Q: The target is the sublancin immunity protein SunI-like PH domain-containing protein from Oceanobacillus.

Target sequence: MFDVKVIKEEDKIVIKWQLQKIKIPISEIMDVTNDESYAGEDKTANRIGYPYGTTDRIHIKTIKSNYIIYTSIGSVKEKILAFIENQH

Starting antibody Fv: VH: QVQLVQSGAEVKKPGASVKVSCKASGYTFIDYNIHWVRQAPGQGLEWMGRINPEDGDTKYAPRLQDRVTMTRDTSTSTVYMELSSLRSEDTAVYYCARVADYLDDGYFIFAYWGQGTTVTVSS VL: DVVMTQSPLSLPVTLGQPASISCKSSQSVSPGNPYNTLNWFQQRPGQSPRRLIYKISNRASGVPDRFSGSGSGTDFTLKISRVEAEDVGVYYCMQRLRGLYTFGQGTRLEIK

A: None of these binders has been made or tested; all structures and binding effects are predictions.

Q: The first step is H:Asn33Lys, with H: and L: marking the binder's heavy and light chains, and all chains numbered sequentially. This CDR-H1 asparagine hydrogen-bonds to the target's Glu85 and Asn86. Is the effect on affinity positive, negative, or null?

A: Negative, in the prediction. No reliable pose emerges. Lysine might seem a natural partner for glutamate, but it is probably too long to replace the compact amide. The start remains the parent sequence, meaning the best so far.

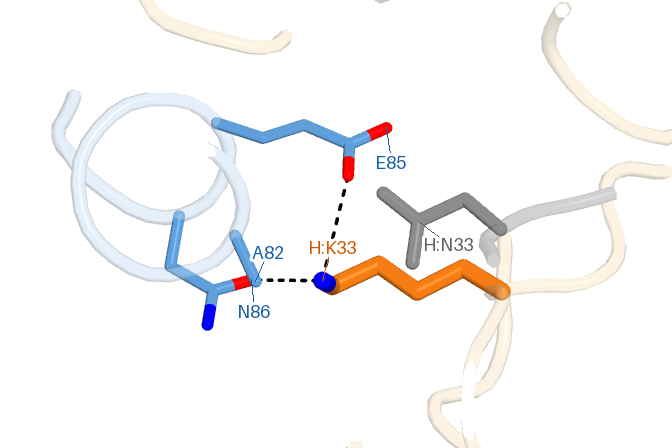
H:Asn33Lys, with the old side chain gray, the new one orange, and target Ala82, Glu85 and Asn86 blue. Throughout, dashed lines are the polar contacts of just the one model drawn; some don't hold up in repeat predictions, and the text doesn't count them.

Q: I'm thinking about H:Phe108Pro in CDR-H3, where the ring rests against target Leu81, Ile84 and Glu85. Worth it?

A: Probably not; binding is predicted to fall. The variant's placement is uncertain, but proline likely covers less of that helix and may distort the binder's loop.

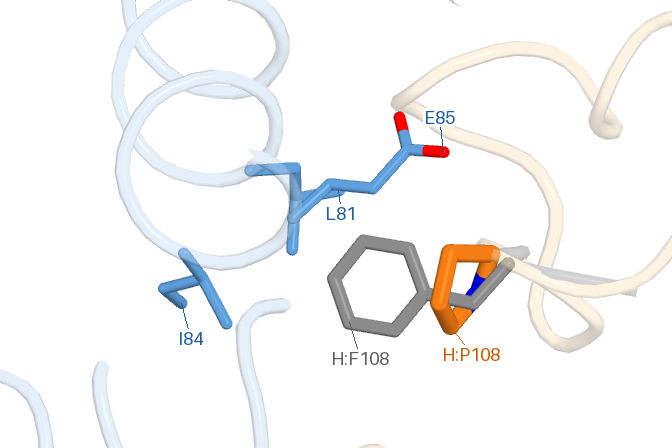
H:Phe108Pro laid onto the parent's pose, with target Leu81, Ile84 and Glu85.

Q: In CDR-L1, L:Tyr35 hydrogen-bonds to the target's backbone at Ile26 and Ile29 and contacts its Ile84 and His88. Will L:Tyr35Gly let the binder engage more strongly?

A: No, less strongly, as modelled. There is no trustworthy structure to inspect, though glycine has no side chain to supply those bonds or that packing.

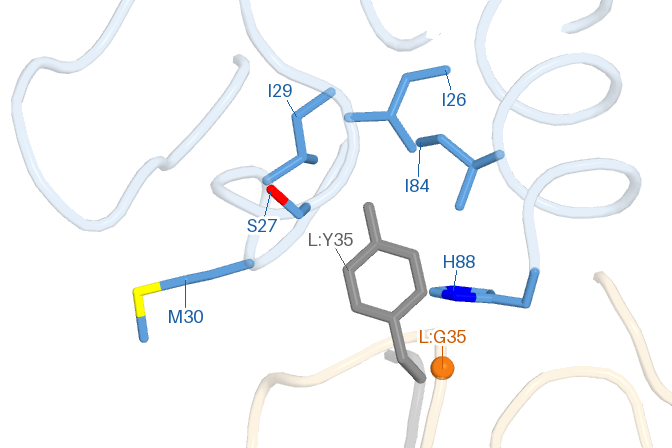
L:Tyr35Gly near target Ile26, Ile29, Ile84 and His88.

Q: Next door, L:Pro34 only grazes target Ile29 and Met30. What is the effect of L:Pro34Ile on affinity?

A: It is predicted to be positive. Isoleucine forms a backbone-to-backbone hydrogen bond with target Met30 and packs against Met30, Asp31 and Ile84. H:Tyr107 also gains a bond to the backbone of target Val32. Unlike proline, isoleucine has a backbone NH, which plausibly lets it pair with the target's strand. The swap joins the parent sequence.

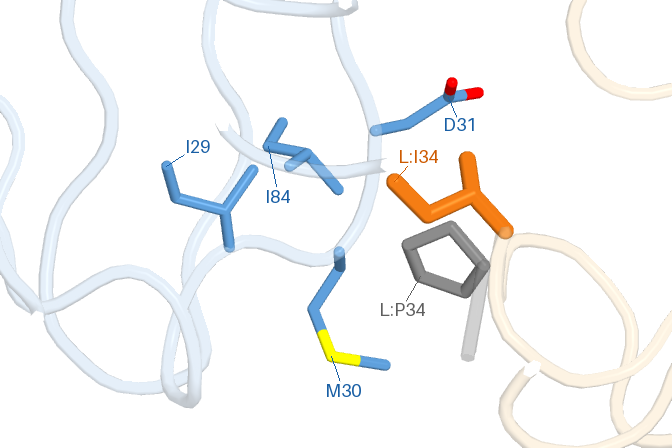
L:Pro34Ile beside target Ile29, Met30, Asp31 and Ile84.

Q: H:Asn33 now leans on target Glu85 and hydrogen-bonds to Asn86. Is H:Asn33Thr worth making?

A: Probably not; weaker binding is expected, with no settled pose. Since both long lysine and short, branched threonine lose ground, the amide's particular reach and bonding pattern seem to matter.

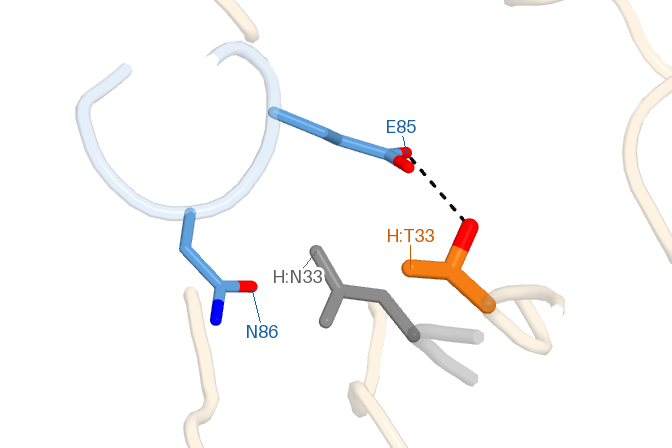
H:Asn33Thr with target Glu85 and Asn86.

Q: H:Tyr102 in CDR-H3 lies along target Glu78, Leu81 and Ala82, hydrogen-bonding to Glu85 and, through its backbone, to Lys77. Will H:Tyr102Phe strengthen the grip?

A: No, the predicted grip is far weaker, and the complex cannot be modelled with confidence. Only the hydroxyl is removed, which suggests that its bond to target Glu85 is important.

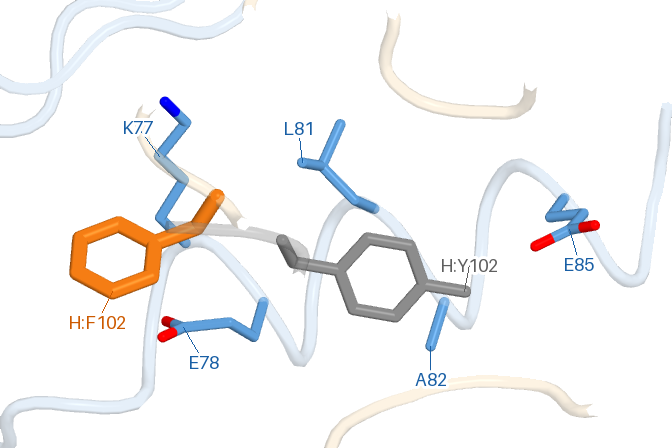
H:Tyr102Phe alongside target Lys77, Glu78, Leu81, Ala82 and Glu85.

Q: And H:Tyr102Asp, replacing that same tyrosine on the helix: positive, negative, or null?

A: Negative for computed affinity, though less severely than phenylalanine. The geometry is again unresolved. Aspartate gives up the ring and would bring negative charge near target Glu78 and Glu85. Neither replacement can donate tyrosine's hydrogen bond, a likely shared weakness.

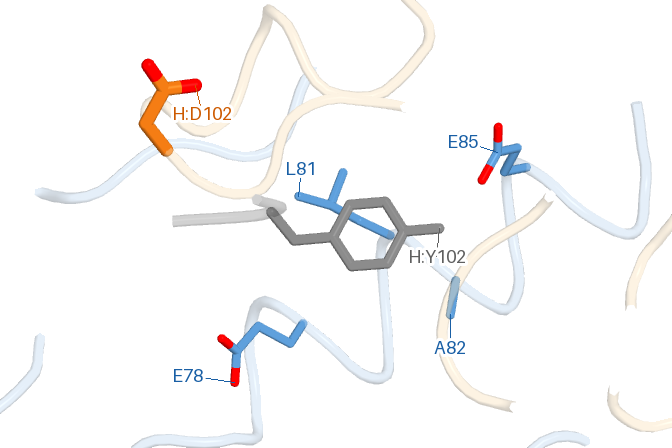
H:Tyr102Asp laid onto the parent's pose, with target Glu78, Leu81, Ala82 and Glu85.

Q: I'm considering H:Val99Leu, at a CDR-H3 position that touches target Glu85. Worth it?

A: Probably, yes. A gain in binding is predicted. Leucine touches the same glutamate, while H:Asp57 gains a hydrogen bond to target His88 and H:Tyr102 loses its backbone bond to target Lys77. The larger side chain may adjust how the heavy chain sits, although the local contacts don't explain the gain. This swap is carried forward.

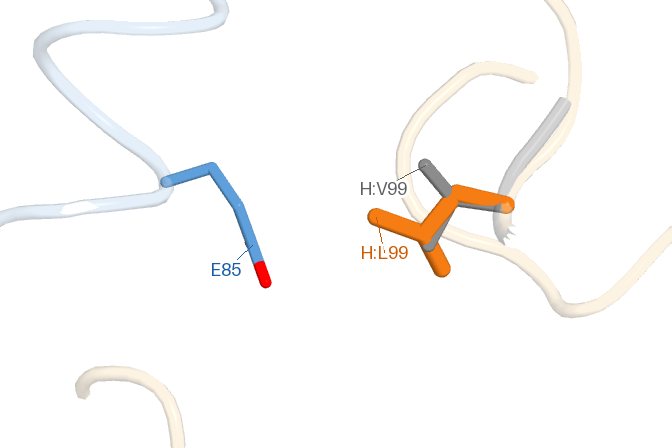
H:Val99Leu next to target Glu85.

Q: L:Asn33 in CDR-L1 just brushes target Ile29 and Met30. Will L:Asn33Ser let the binder hold on more strongly?

A: No, about as strongly, by the prediction. Serine makes only faint contact with target Met30, so one small polar residue seems to serve as well as the other. The parent sequence keeps asparagine.

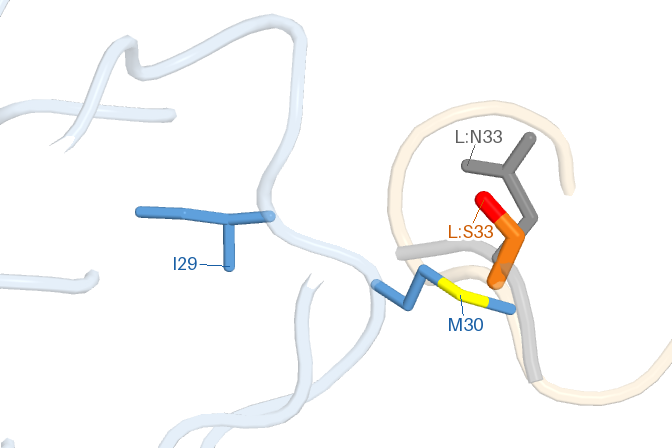
L:Asn33Ser near target Ile29 and Met30.

Q: At this step, L:Tyr35 hydrogen-bonds to the backbone of target Ile26 and packs against Ile26 and Ile84. Is L:Tyr35His positive, negative, or null?

A: Positive, with a large predicted gain. Histidine bonds to the target's backbone at both Ile26 and Ile29 and nestles against Ile26 and Ser27. L:Asn33 now rests on target Met30, while H:Tyr107 loses its bond to target Val32. The smaller ring, with two nitrogens, probably fits these backbone groups better. Histidine enters the parent sequence.

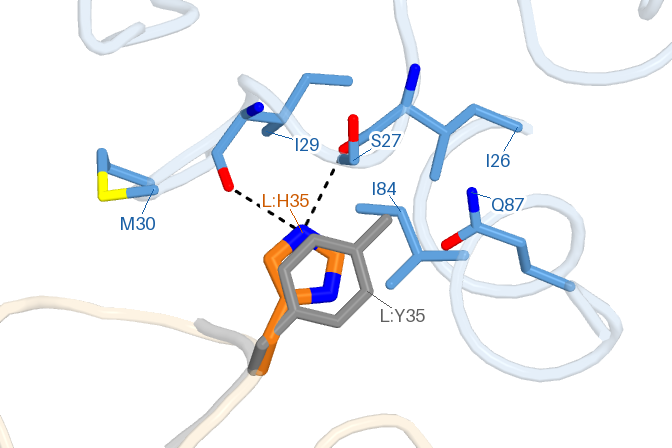
L:Tyr35His among target Ile26, Ser27, Ile29, Met30 and Ile84.

Q: With L:Asn33 resting on target Met30, is L:Asn33Phe worthwhile?

A: Probably not; binding is predicted to drop. Phenylalanine meets the same methionine and adds no partners. The contacts give no clear cause, but serine's tolerance hints that this spot prefers something small or polar.

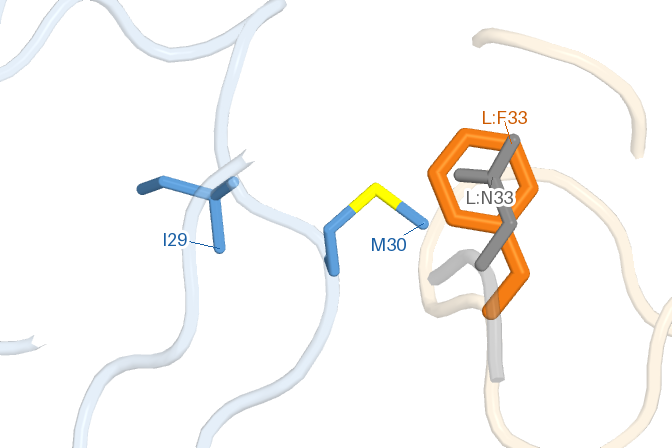
L:Asn33Phe beside target Ile29 and Met30.

Q: L:Ile34 pairs with the backbone of target Met30 and contacts Met30 and Ile84. Will going back with L:Ile34Pro make engagement stronger in this setting?

A: No, it is expected to be much weaker. Proline still touches both residues, and L:His35 picks up contact with target Ile84, but the backbone hydrogen bond disappears. That supports the inference that this bond matters more than packing alone.

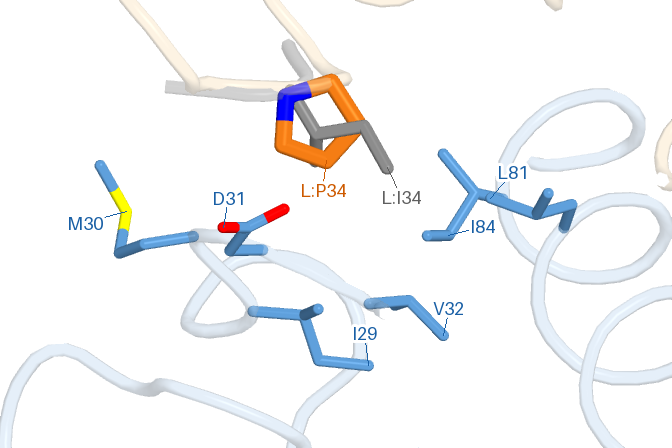
L:Ile34Pro with target Ile29, Met30, Asp31 and Ile84.

Q: L:His35 bonds to the backbone of target Ile26 and Ile29. Which way does L:His35Phe move affinity?

A: Sharply downward, as computed. Phenylalanine packs against target Ile29, Met30, Asp31, Leu81 and Ile84 but makes neither bond. L:Ile34 gains contact with target Asp31, and H:Asp57 stops packing against target His88. Broad packing apparently cannot replace the polar anchoring that histidine and tyrosine offer and that phenylalanine and glycine lack.

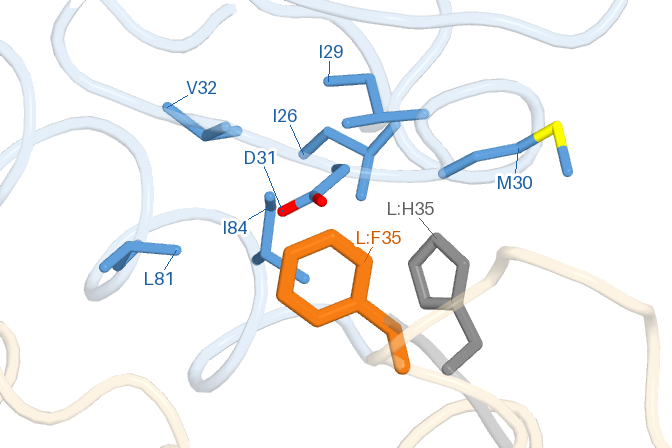
L:His35Phe among target Ile26, Ile29, Met30, Asp31, Leu81 and Ile84.

Q: How about H:Phe108Asn, replacing the ring that covers target Leu81, Ile84 and Glu85? Worth it?

A: Probably not; a large loss of binding is predicted. Asparagine keeps no lasting contact with the target, presumably because it is too short and polar for this largely hydrophobic patch.

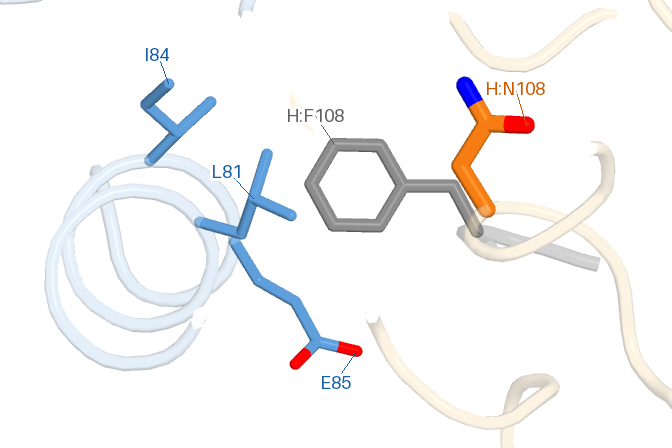
H:Phe108Asn facing target Leu81, Ile84 and Glu85.

Q: Will H:Phe108Gln, a longer amide, engage that patch more strongly than the ring does?

A: No, less strongly in the prediction. Glutamine also finds no stable contact. Target Glu85 loses its hydrogen bonds to H:Asn33 and H:His35, gaining a salt bridge with L:Arg96 and a bond to L:Tyr101, while H:Leu103 meets target Lys77. Those new contacts may soften the loss relative to asparagine, but all three replacements point to a need for the ring's packing.

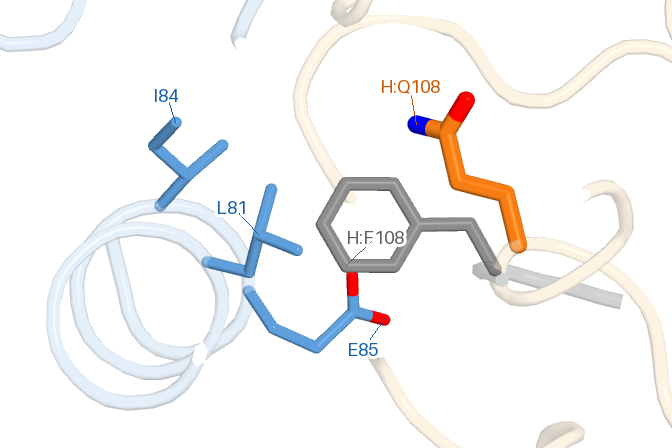
H:Phe108Gln facing target Leu81, Ile84 and Glu85.

Q: H:Thr58 in CDR-H2 scarcely reaches target His88. Is the effect of H:Thr58Ser positive, negative, or null?

A: Essentially null for predicted affinity. Serine's backbone bonds to target His88, and L:Ile34 gains contact with target Asp31. Target Glu85 trades its contacts with H:Asn33 for a salt bridge to L:Arg96 and a bond to L:Tyr101. The gains and losses may cancel, and threonine stays.

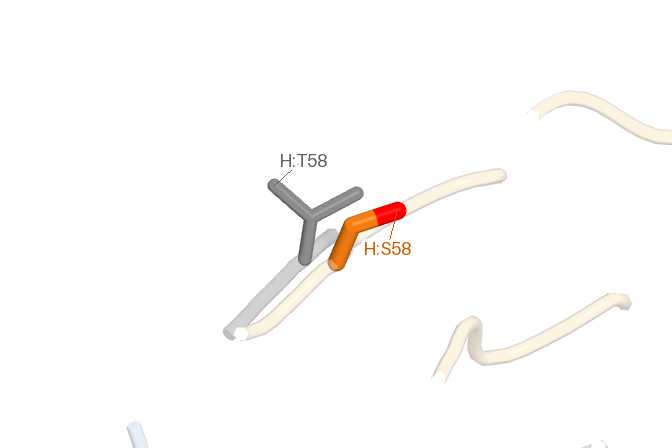
H:Thr58Ser, with no target residue close enough to be drawn.

Q: Which design ranks best overall?

A: The one carrying L:Pro34Ile + H:Val99Leu + L:Tyr35His. It is predicted to bind far better than the start, and its interface is modelled with confidence.

Its sequence: VH: QVQLVQSGAEVKKPGASVKVSCKASGYTFIDYNIHWVRQAPGQGLEWMGRINPEDGDTKYAPRLQDRVTMTRDTSTSTVYMELSSLRSEDTAVYYCARLADYLDDGYFIFAYWGQGTTVTVSS VL: DVVMTQSPLSLPVTLGQPASISCKSSQSVSPGNIHNTLNWFQQRPGQSPRRLIYKISNRASGVPDRFSGSGSGTDFTLKISRVEAEDVGVYYCMQRLRGLYTFGQGTRLEIK

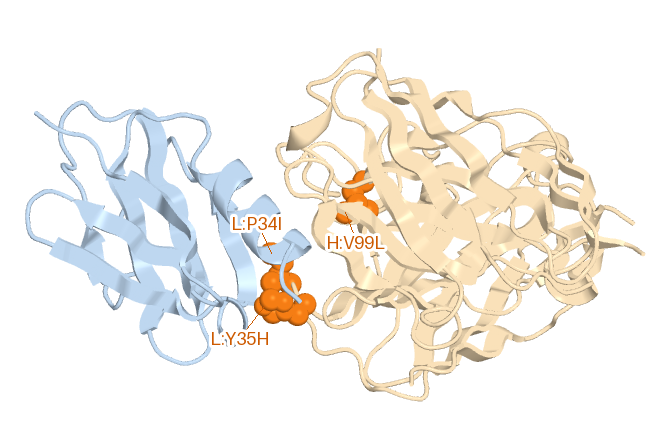
The whole final complex, target pale blue and binder pale orange, with side chains that differ from the start as orange spheres.

Q: What does this target want from a binder?

A: The predictions favor a hold on two neighboring surfaces. The first is the target's helix from Lys77 to Asn86, which takes hydrophobic cover together with well-placed hydrogen bonds. H:Phe108 covers its Leu81 and Ile84, and H:Tyr102 lies along it. H:Tyr102, H:Asn33 and H:His35 all bond to its Glu85, beside which H:Leu99 is preferred to valine.

The second runs from target Ile26 to Asp31, where the predictions reward bonds to the backbone. That calls for a free backbone NH, as in L:Ile34, and a compact polar ring, as in L:His35. H:Tyr107 adds a bond to target Asp31, though no swap probes its importance.

Serine appears tolerated in place of L:Asn33 or H:Thr58. The predictions disfavor proline in place of L:Ile34, a bulky ring in place of L:Asn33, lysine or threonine in place of H:Asn33, and proline or amides in place of H:Phe108. They also disfavor any tested replacement for H:Tyr102 or L:His35 that cannot donate a side-chain hydrogen bond, even one that keeps an aromatic ring.